Side-chain replacements in a nanobody designed against a Yersiniaceae nucleoside phosphorylase

The nanobody covered a patch of β-strands and adjoining loops that included the C-terminal end of its target, a pyrimidine/purine nucleoside phosphorylase from Yersiniaceae. This surface mixed nonpolar side chains with charged ones. All structures and changes in binding described here came from computation, and none was measured.

Target sequence: MLKVNEYFAGKVKSIGFDSSSIGLTSVGVMEEGEYTFSSAQPEEMTVITGALKVLLPGAPDWQVFMPSEKFFVPGHSEFNLLYAVI

Starting nanobody: QVQLVESGGGSVQAGGSLRLSCAASGYLSNLDLVAWFRQAPGKGDERVAVITIDTGRANYADSVKGRFTISQDNAKNTVYLQMNSLKPEDTALYYCASLKFNMGGSPEINWGQGTQVTVSS

The predicted pose of the binder on its target:
Amino acid sequence: MLKVNEYFAGKVKSIGFDSSSIGLTSVGVMEEGEYTFSSAQPEEMTVITGALKVLLPGAPDWQVFMPSEKFFVPGHSEFNLLYAVI
Amino acid sequence: QVQLVESGGGSVQAGGSLRLSCAASGYLSNLDLVAWFRQAPGKGDERVAVITIDTGRANYADSVKGRFTISQDNAKNTVYLQMNSLKPEDTALYYCASLKFNMGGSPEINWGQGTQVTVSS
Repeated sequence: MLKVNEYFAGKVKSIGFDSSSIGLTSVGVMEEGEYTFSSAQPEEMTVITGALKVLLPGAPDWQVFMPSEKFFVPGHSEFNLLYAVI
Repeated sequence: QVQLVESGGGSVQAGGSLRLSCAASGYLSNLDLVAWFRQAPGKGDERVAVITIDTGRANYADSVKGRFTISQDNAKNTVYLQMNSLKPEDTALYYCASLKFNMGGSPEINWGQGTQVTVSS
């Protein structure tokens, strides 16, 4: 079943679903900007377009991720990110 | 404000190679990404390669994978595009751009003016 979510006053939107091949997942879009996301469950995030600069929990510094690159977010955590399109 | 100057363009026969340079007026380490774009006559812009400055990781357009390589020399504050196995369809104005993320503001994007590459059959 598709589940639509909206965050940050409409600046971030996602469609969540349960995939038989990869489990509970979502596809999201966001405006360029900065965000503090929280996650209740462990997540793997894949960048599809643009670029993300991310400060992960416990990381010593920010990391930049380009399309096709992935990063892991632990459960019960917050992380900061910046999104831009080049 | 960083300025970017491209060089290394020229004419070459199909199958040949060229190396483009994108020299930055400041430290590359102050930038997050540098990208190469090209614009062929009568076509829109195409992003051909991107490098993440802090890691050196590269990302390529499908049209150039296996033929082009983006790299950086931090000591010279220069990003390169090595172009091998060139085809006539690679003919374009090639230009670089830089991106720097800013906390609390819009990202800073700077563009070079470009260098012409012409590939003849």

Residues were numbered sequentially along each chain, without an antibody numbering scheme. Every replacement was in the binder, and each mutant was built from and compared with the best design so far.

1. D54E lengthened an acidic CDR2 residue that only grazed target W62. Predicted binding was essentially unchanged, and D54 was kept. The glutamate reached W62 no better, which suggested that an acid of either length contributed little here.

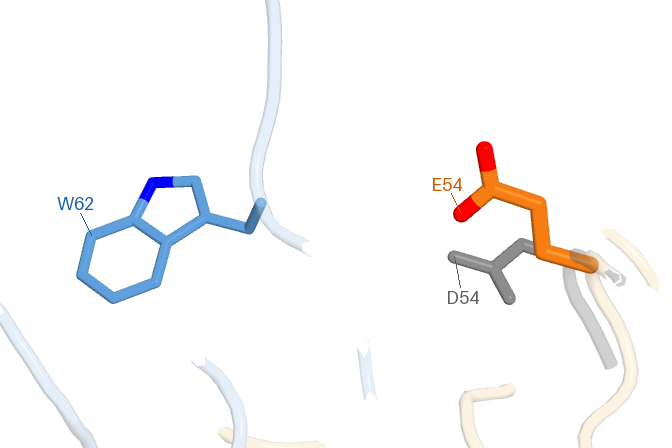
D54E beside target W62, with the old side chain in gray, the new one in orange and target residues in blue. In every panel, a dashed line is a polar contact in that particular model; the text counts only contacts that most of the models share.

2. I109H replaced a CDR3 isoleucine that had marginal contact with target V85. The mutant came out ahead in the prediction and became the best design so far. The histidine formed a hydrogen bond to target E32, and the likely gain lay in giving that carboxylate a polar partner, which isoleucine could not be. Elsewhere in the binder, R47 settled against target I86, T52 met target M66, and L99 moved from target I86 to A84.

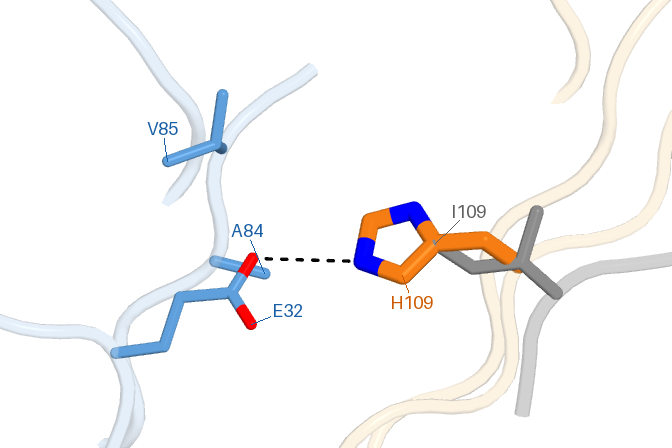
I109H with target E32, A84 and V85.

3. D32K and F101R were made together. In CDR1, D32 had formed a salt bridge with target K53, while F101 in CDR3 had lain across target A51, L52, K53, L82, Y83 and A84. Predicted binding was far weaker, and the pair was dropped. The mutant could not be placed reliably on the target, so its contacts were unknown. Both replacements brought positive charge toward K53, and one removed an aromatic ring from a largely nonpolar patch; either could have caused the loss.

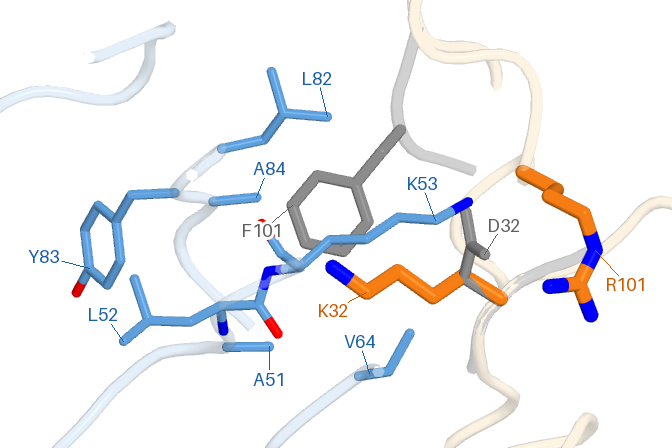
F101R and D32K laid onto the earlier design's pose, with target A51, L52, K53, V64, L82, Y83 and A84.

4. N59Q in CDR2 was paired with P107R in CDR3. N59 had touched target M66 and hydrogen-bonded to S68 and the backbone of P67, and P107 had rested on target E32 and A84. This mutant ranked lower and was not retained. Q59 kept the backbone bond but lost the one to S68, while R107 added a salt bridge to E32. Binder T52, F101 and M103 lost contact with target M66, L52 and L82, respectively. The new charge pair apparently could not make up for the looser fit.

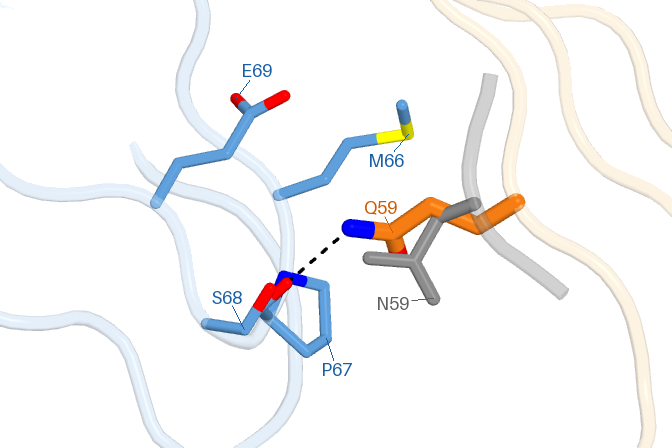
N59Q with target M66, P67, S68 and E69.

5. D32V was combined with T52Y, exchanging the salt-bridge partner of target K53 and a CDR2 threonine that touched target M66. The pair was predicted to destabilize the complex greatly and was discarded. The nanobody shifted on the target: V32 merely brushed A51, V64 and M66, and Y52 lay against M66 and P67. Binder L33 left target V64 and M66 for I86. The lost salt bridge, the bulk of the tyrosine or both may have displaced the binder.

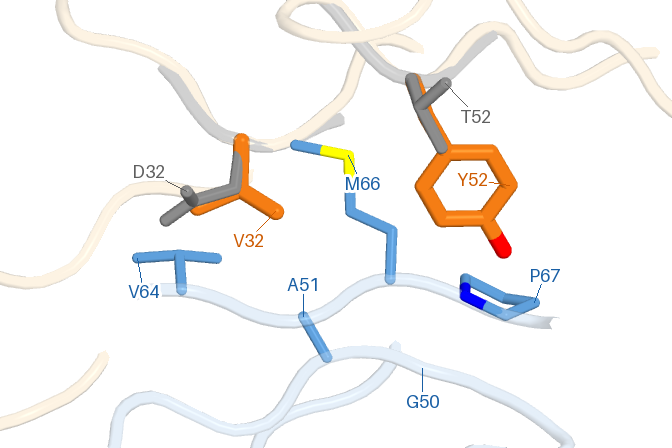
T52Y and D32V, with the old binder laid onto the new pose, near target G50, A51, V64, M66 and P67.

6. M103Q and S106L both altered CDR3, where M103 had contacted target W62 and L82 and S106 had no stable partner. Together they were predicted to strengthen binding, and both were carried forward. Q103 stayed on W62 but gave up L82, and L106 reached target E32. Leucine may have added useful contact with the aliphatic part of that glutamate, although the two replacements were not tested separately.

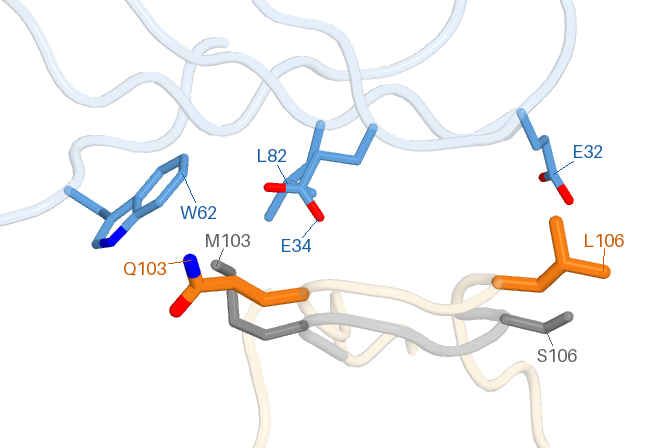
M103Q and S106L with target E32, E34, W62 and L82.

7. Q103F and H109V put nonpolar side chains in place of the glutamine on target W62 and the histidine bonded to target E32. The mutant fell behind in the prediction, so Q103 and H109 remained. F103 touched both W62 and L82, but V109 found no lasting partner. Binder P107 also lost E32, and binder F37 and L99 took over from R47 in lying against target I86. Loss of the hydrogen bond was a plausible cause, consistent with mutant 2, but an effect of the phenylalanine could not be excluded.

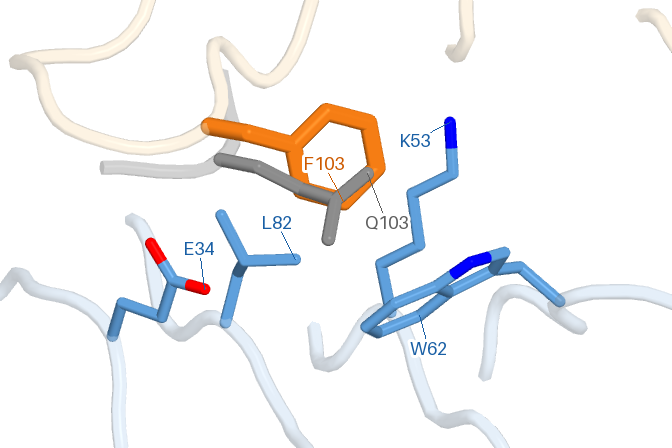
Q103F with target E34, K53, W62 and L82.

8. A58T enlarged a CDR2 residue at the fringe of target M66. The two designs ranked about equally, and the alanine stayed. Threonine also only skimmed M66, so the position probably lay too far out for a small increase in size to matter.

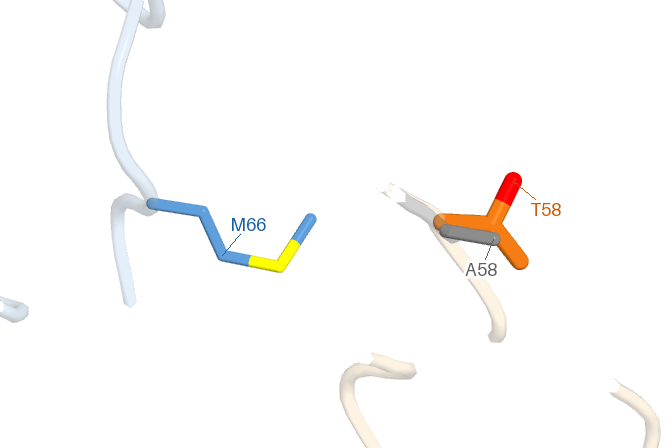
A58T beside target M66.

9. R57F in CDR2 was tested with H109R. R57 had made a salt bridge with target E69 and a hydrogen bond to the backbone of V64, and H109 had bonded to target E32. The prediction showed no clear difference, and neither replacement was adopted. F57 traded the polar bonds for contact with M66 and E69, while R109 formed a salt bridge with E32 and a hydrogen bond to the backbone of target V85. A loss at one site may have offset a gain at the other, or both may have been neutral.

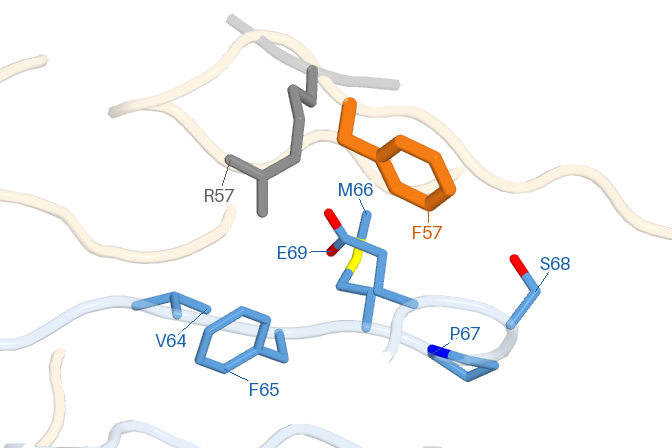
R57F with target V64, F65, M66, P67, S68 and E69.

10. T52D and N102I replaced a threonine that lay against target V64 and M66 and a CDR3 asparagine that scarcely reached target L82. Predicted binding was stronger, making this the best design so far. D52 touched only M66, I102 remained marginal to L82, and binder F101 extended its contacts to target V64. The contacts at the replaced positions did not explain the gain, and neither replacement could be credited alone.

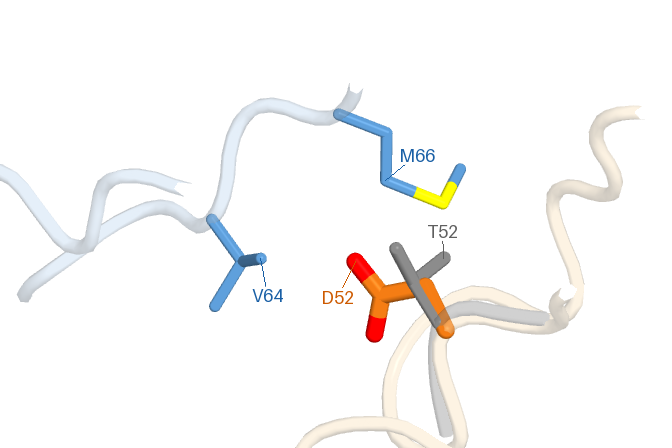
T52D with target V64 and M66.

11. L33E introduced a charge where a CDR1 leucine had sat against target V64 and M66. It was predicted to weaken binding severely and was rejected. E33 lay against target I86 instead, binder D32 lost its close contact with target K53, and binder F101 lost target L52 and V64. A carboxylate was presumably a poor match for the nonpolar V64 and M66 surface, and the disturbance spread to neighboring contacts.

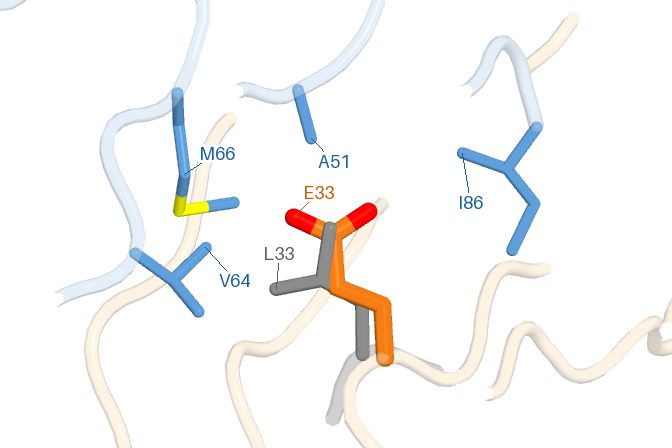
L33E with target A51, V64, M66 and I86.

12. L33Y and P107A changed the same leucine on target V64 and M66, along with the proline on target E32 and A84. The mutant ranked far lower and was set aside. No trustworthy binding arrangement emerged. Tyrosine may have been too large for the leucine's place, and alanine may have loosened CDR3, but these effects could not be separated.

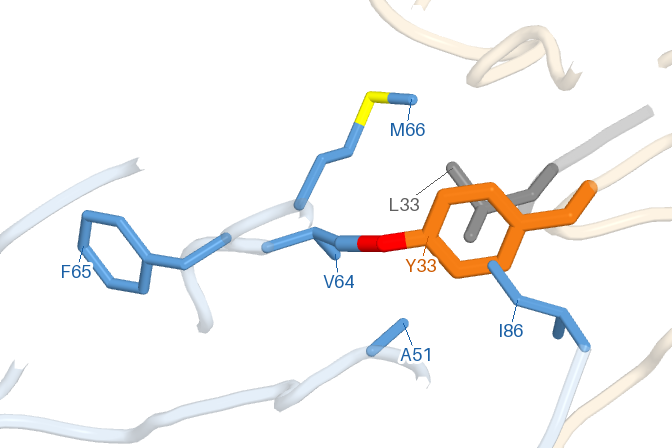
L33Y with target A51, V64, F65, M66 and I86.

13. V50F and D52E enlarged two CDR2 residues that both touched target M66. The combination was predicted to destabilize the complex, and V50 and D52 were kept. F50 spread over target M66, P67 and I86, E52 moved to target V64, and binder F101 lost V64. The larger side chains may have crowded this region despite the wider reach of the new ring.

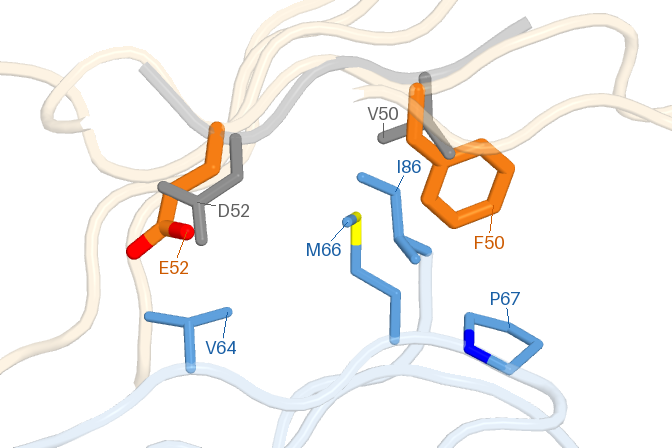
V50F and D52E with target V64, M66, P67 and I86.

14. F101Q accompanied P107H. The phenylalanine had covered target A51, L52, K53, V64, L82, Y83 and A84, and the proline had met target E32 and A84. This mutant came out far behind in the prediction and went no further. Its position on the target was too uncertain for contacts to be assigned. As in mutant 3, a polar residue at 101 probably could not stand in for the ring, although a second replacement again complicated the reading.

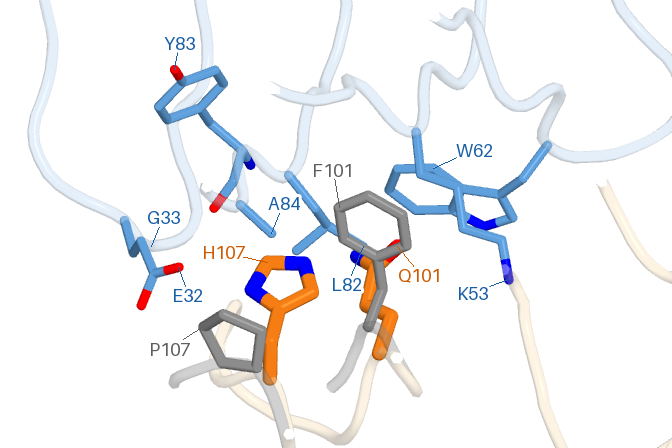
F101Q and P107H laid onto the earlier design's pose, with target E32, G33, K53, W62, L82, Y83 and A84.

15. P107G, made alone, removed the proline ring from target E32 and A84. Predicted binding was weaker, so the proline was retained. Glycine made no persistent contact, and binder H109 lost its hydrogen bond to E32. Proline therefore seemed both to supply contact and to hold CDR3 in a shape that presented its neighbors to the target.

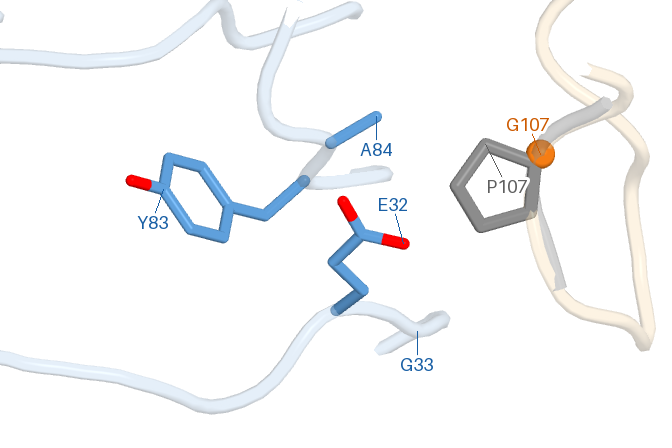
P107G with target E32, G33, Y83 and A84.

16. D52L and P107Q replaced the aspartate on target M66 and the proline on target E32 and A84. The pair was predicted to weaken binding sharply and was not kept. L52 of the binder touched target V64 and M66, but binder L33 left those residues for target I86, and Q107 retained only A84. The new leucine may have displaced L33, adding to the likely cost of losing the proline.

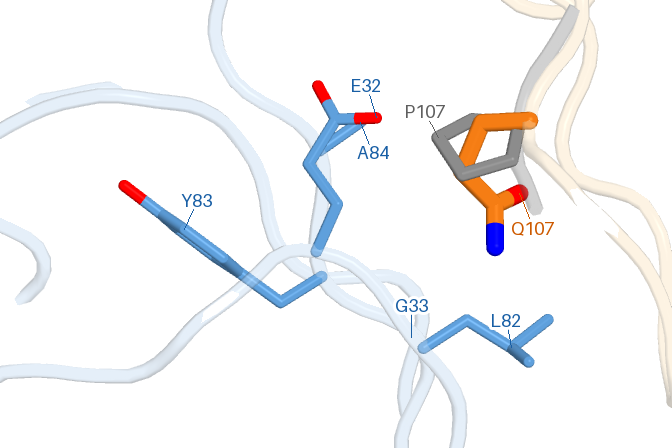
P107Q with target E32, G33, L82, Y83 and A84.

The best design overall was mutant 10, which carried T52D, N102I, M103Q, S106L and I109H. It ranked far higher than the starting nanobody, and its interface was predicted with confidence.

Final nanobody: QVQLVESGGGSVQAGGSLRLSCAASGYLSNLDLVAWFRQAPGKGDERVAVIDIDTGRANYADSVKGRFTISQDNAKNTVYLQMNSLKPEDTALYYCASLKFIQGGLPEHNWGQGTQVTVSS

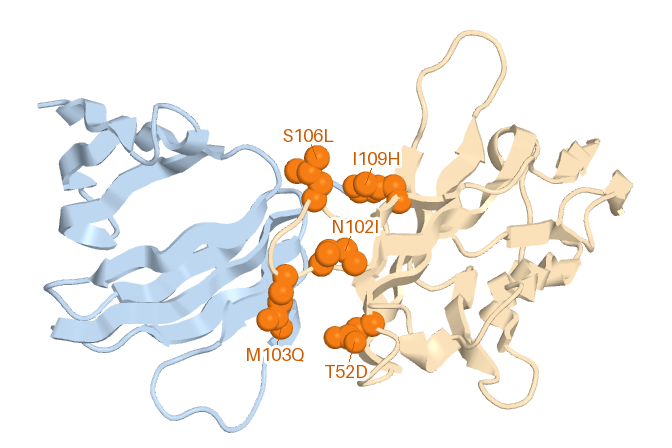
The whole final complex, with the target in pale blue, the binder in pale orange and the side chains that differ from the start as orange spheres.

Against this target, the predictions favored a nonpolar center bordered by matched polar groups. Binder F101 provided an aromatic ring across the target strands around A51 and L82, and L33 provided an aliphatic side chain on V64 and M66. Compact residues at binder positions 50 and 52 suited M66, and a proline at 107 suited E32 and A84. At the border, the favored design had an acid at 32 facing target K53 and a hydrogen-bond donor at 109 facing target E32, with L106 alongside and Q103 on target W62. R57 paired with target E69, though it was exchanged in one mutant without net cost, and the small changes tried at 54 and 58 made little difference.

The predictions argued against an acid at binder position 33 and against giving up the proline at 107, each shown by a single replacement. Paired replacements also cautioned against polar residues at 101, loss of the acid at 32, and larger side chains at 33, 50 or 52. A new salt bridge or a broader contact did not improve predicted binding in mutants that also lost existing central contacts.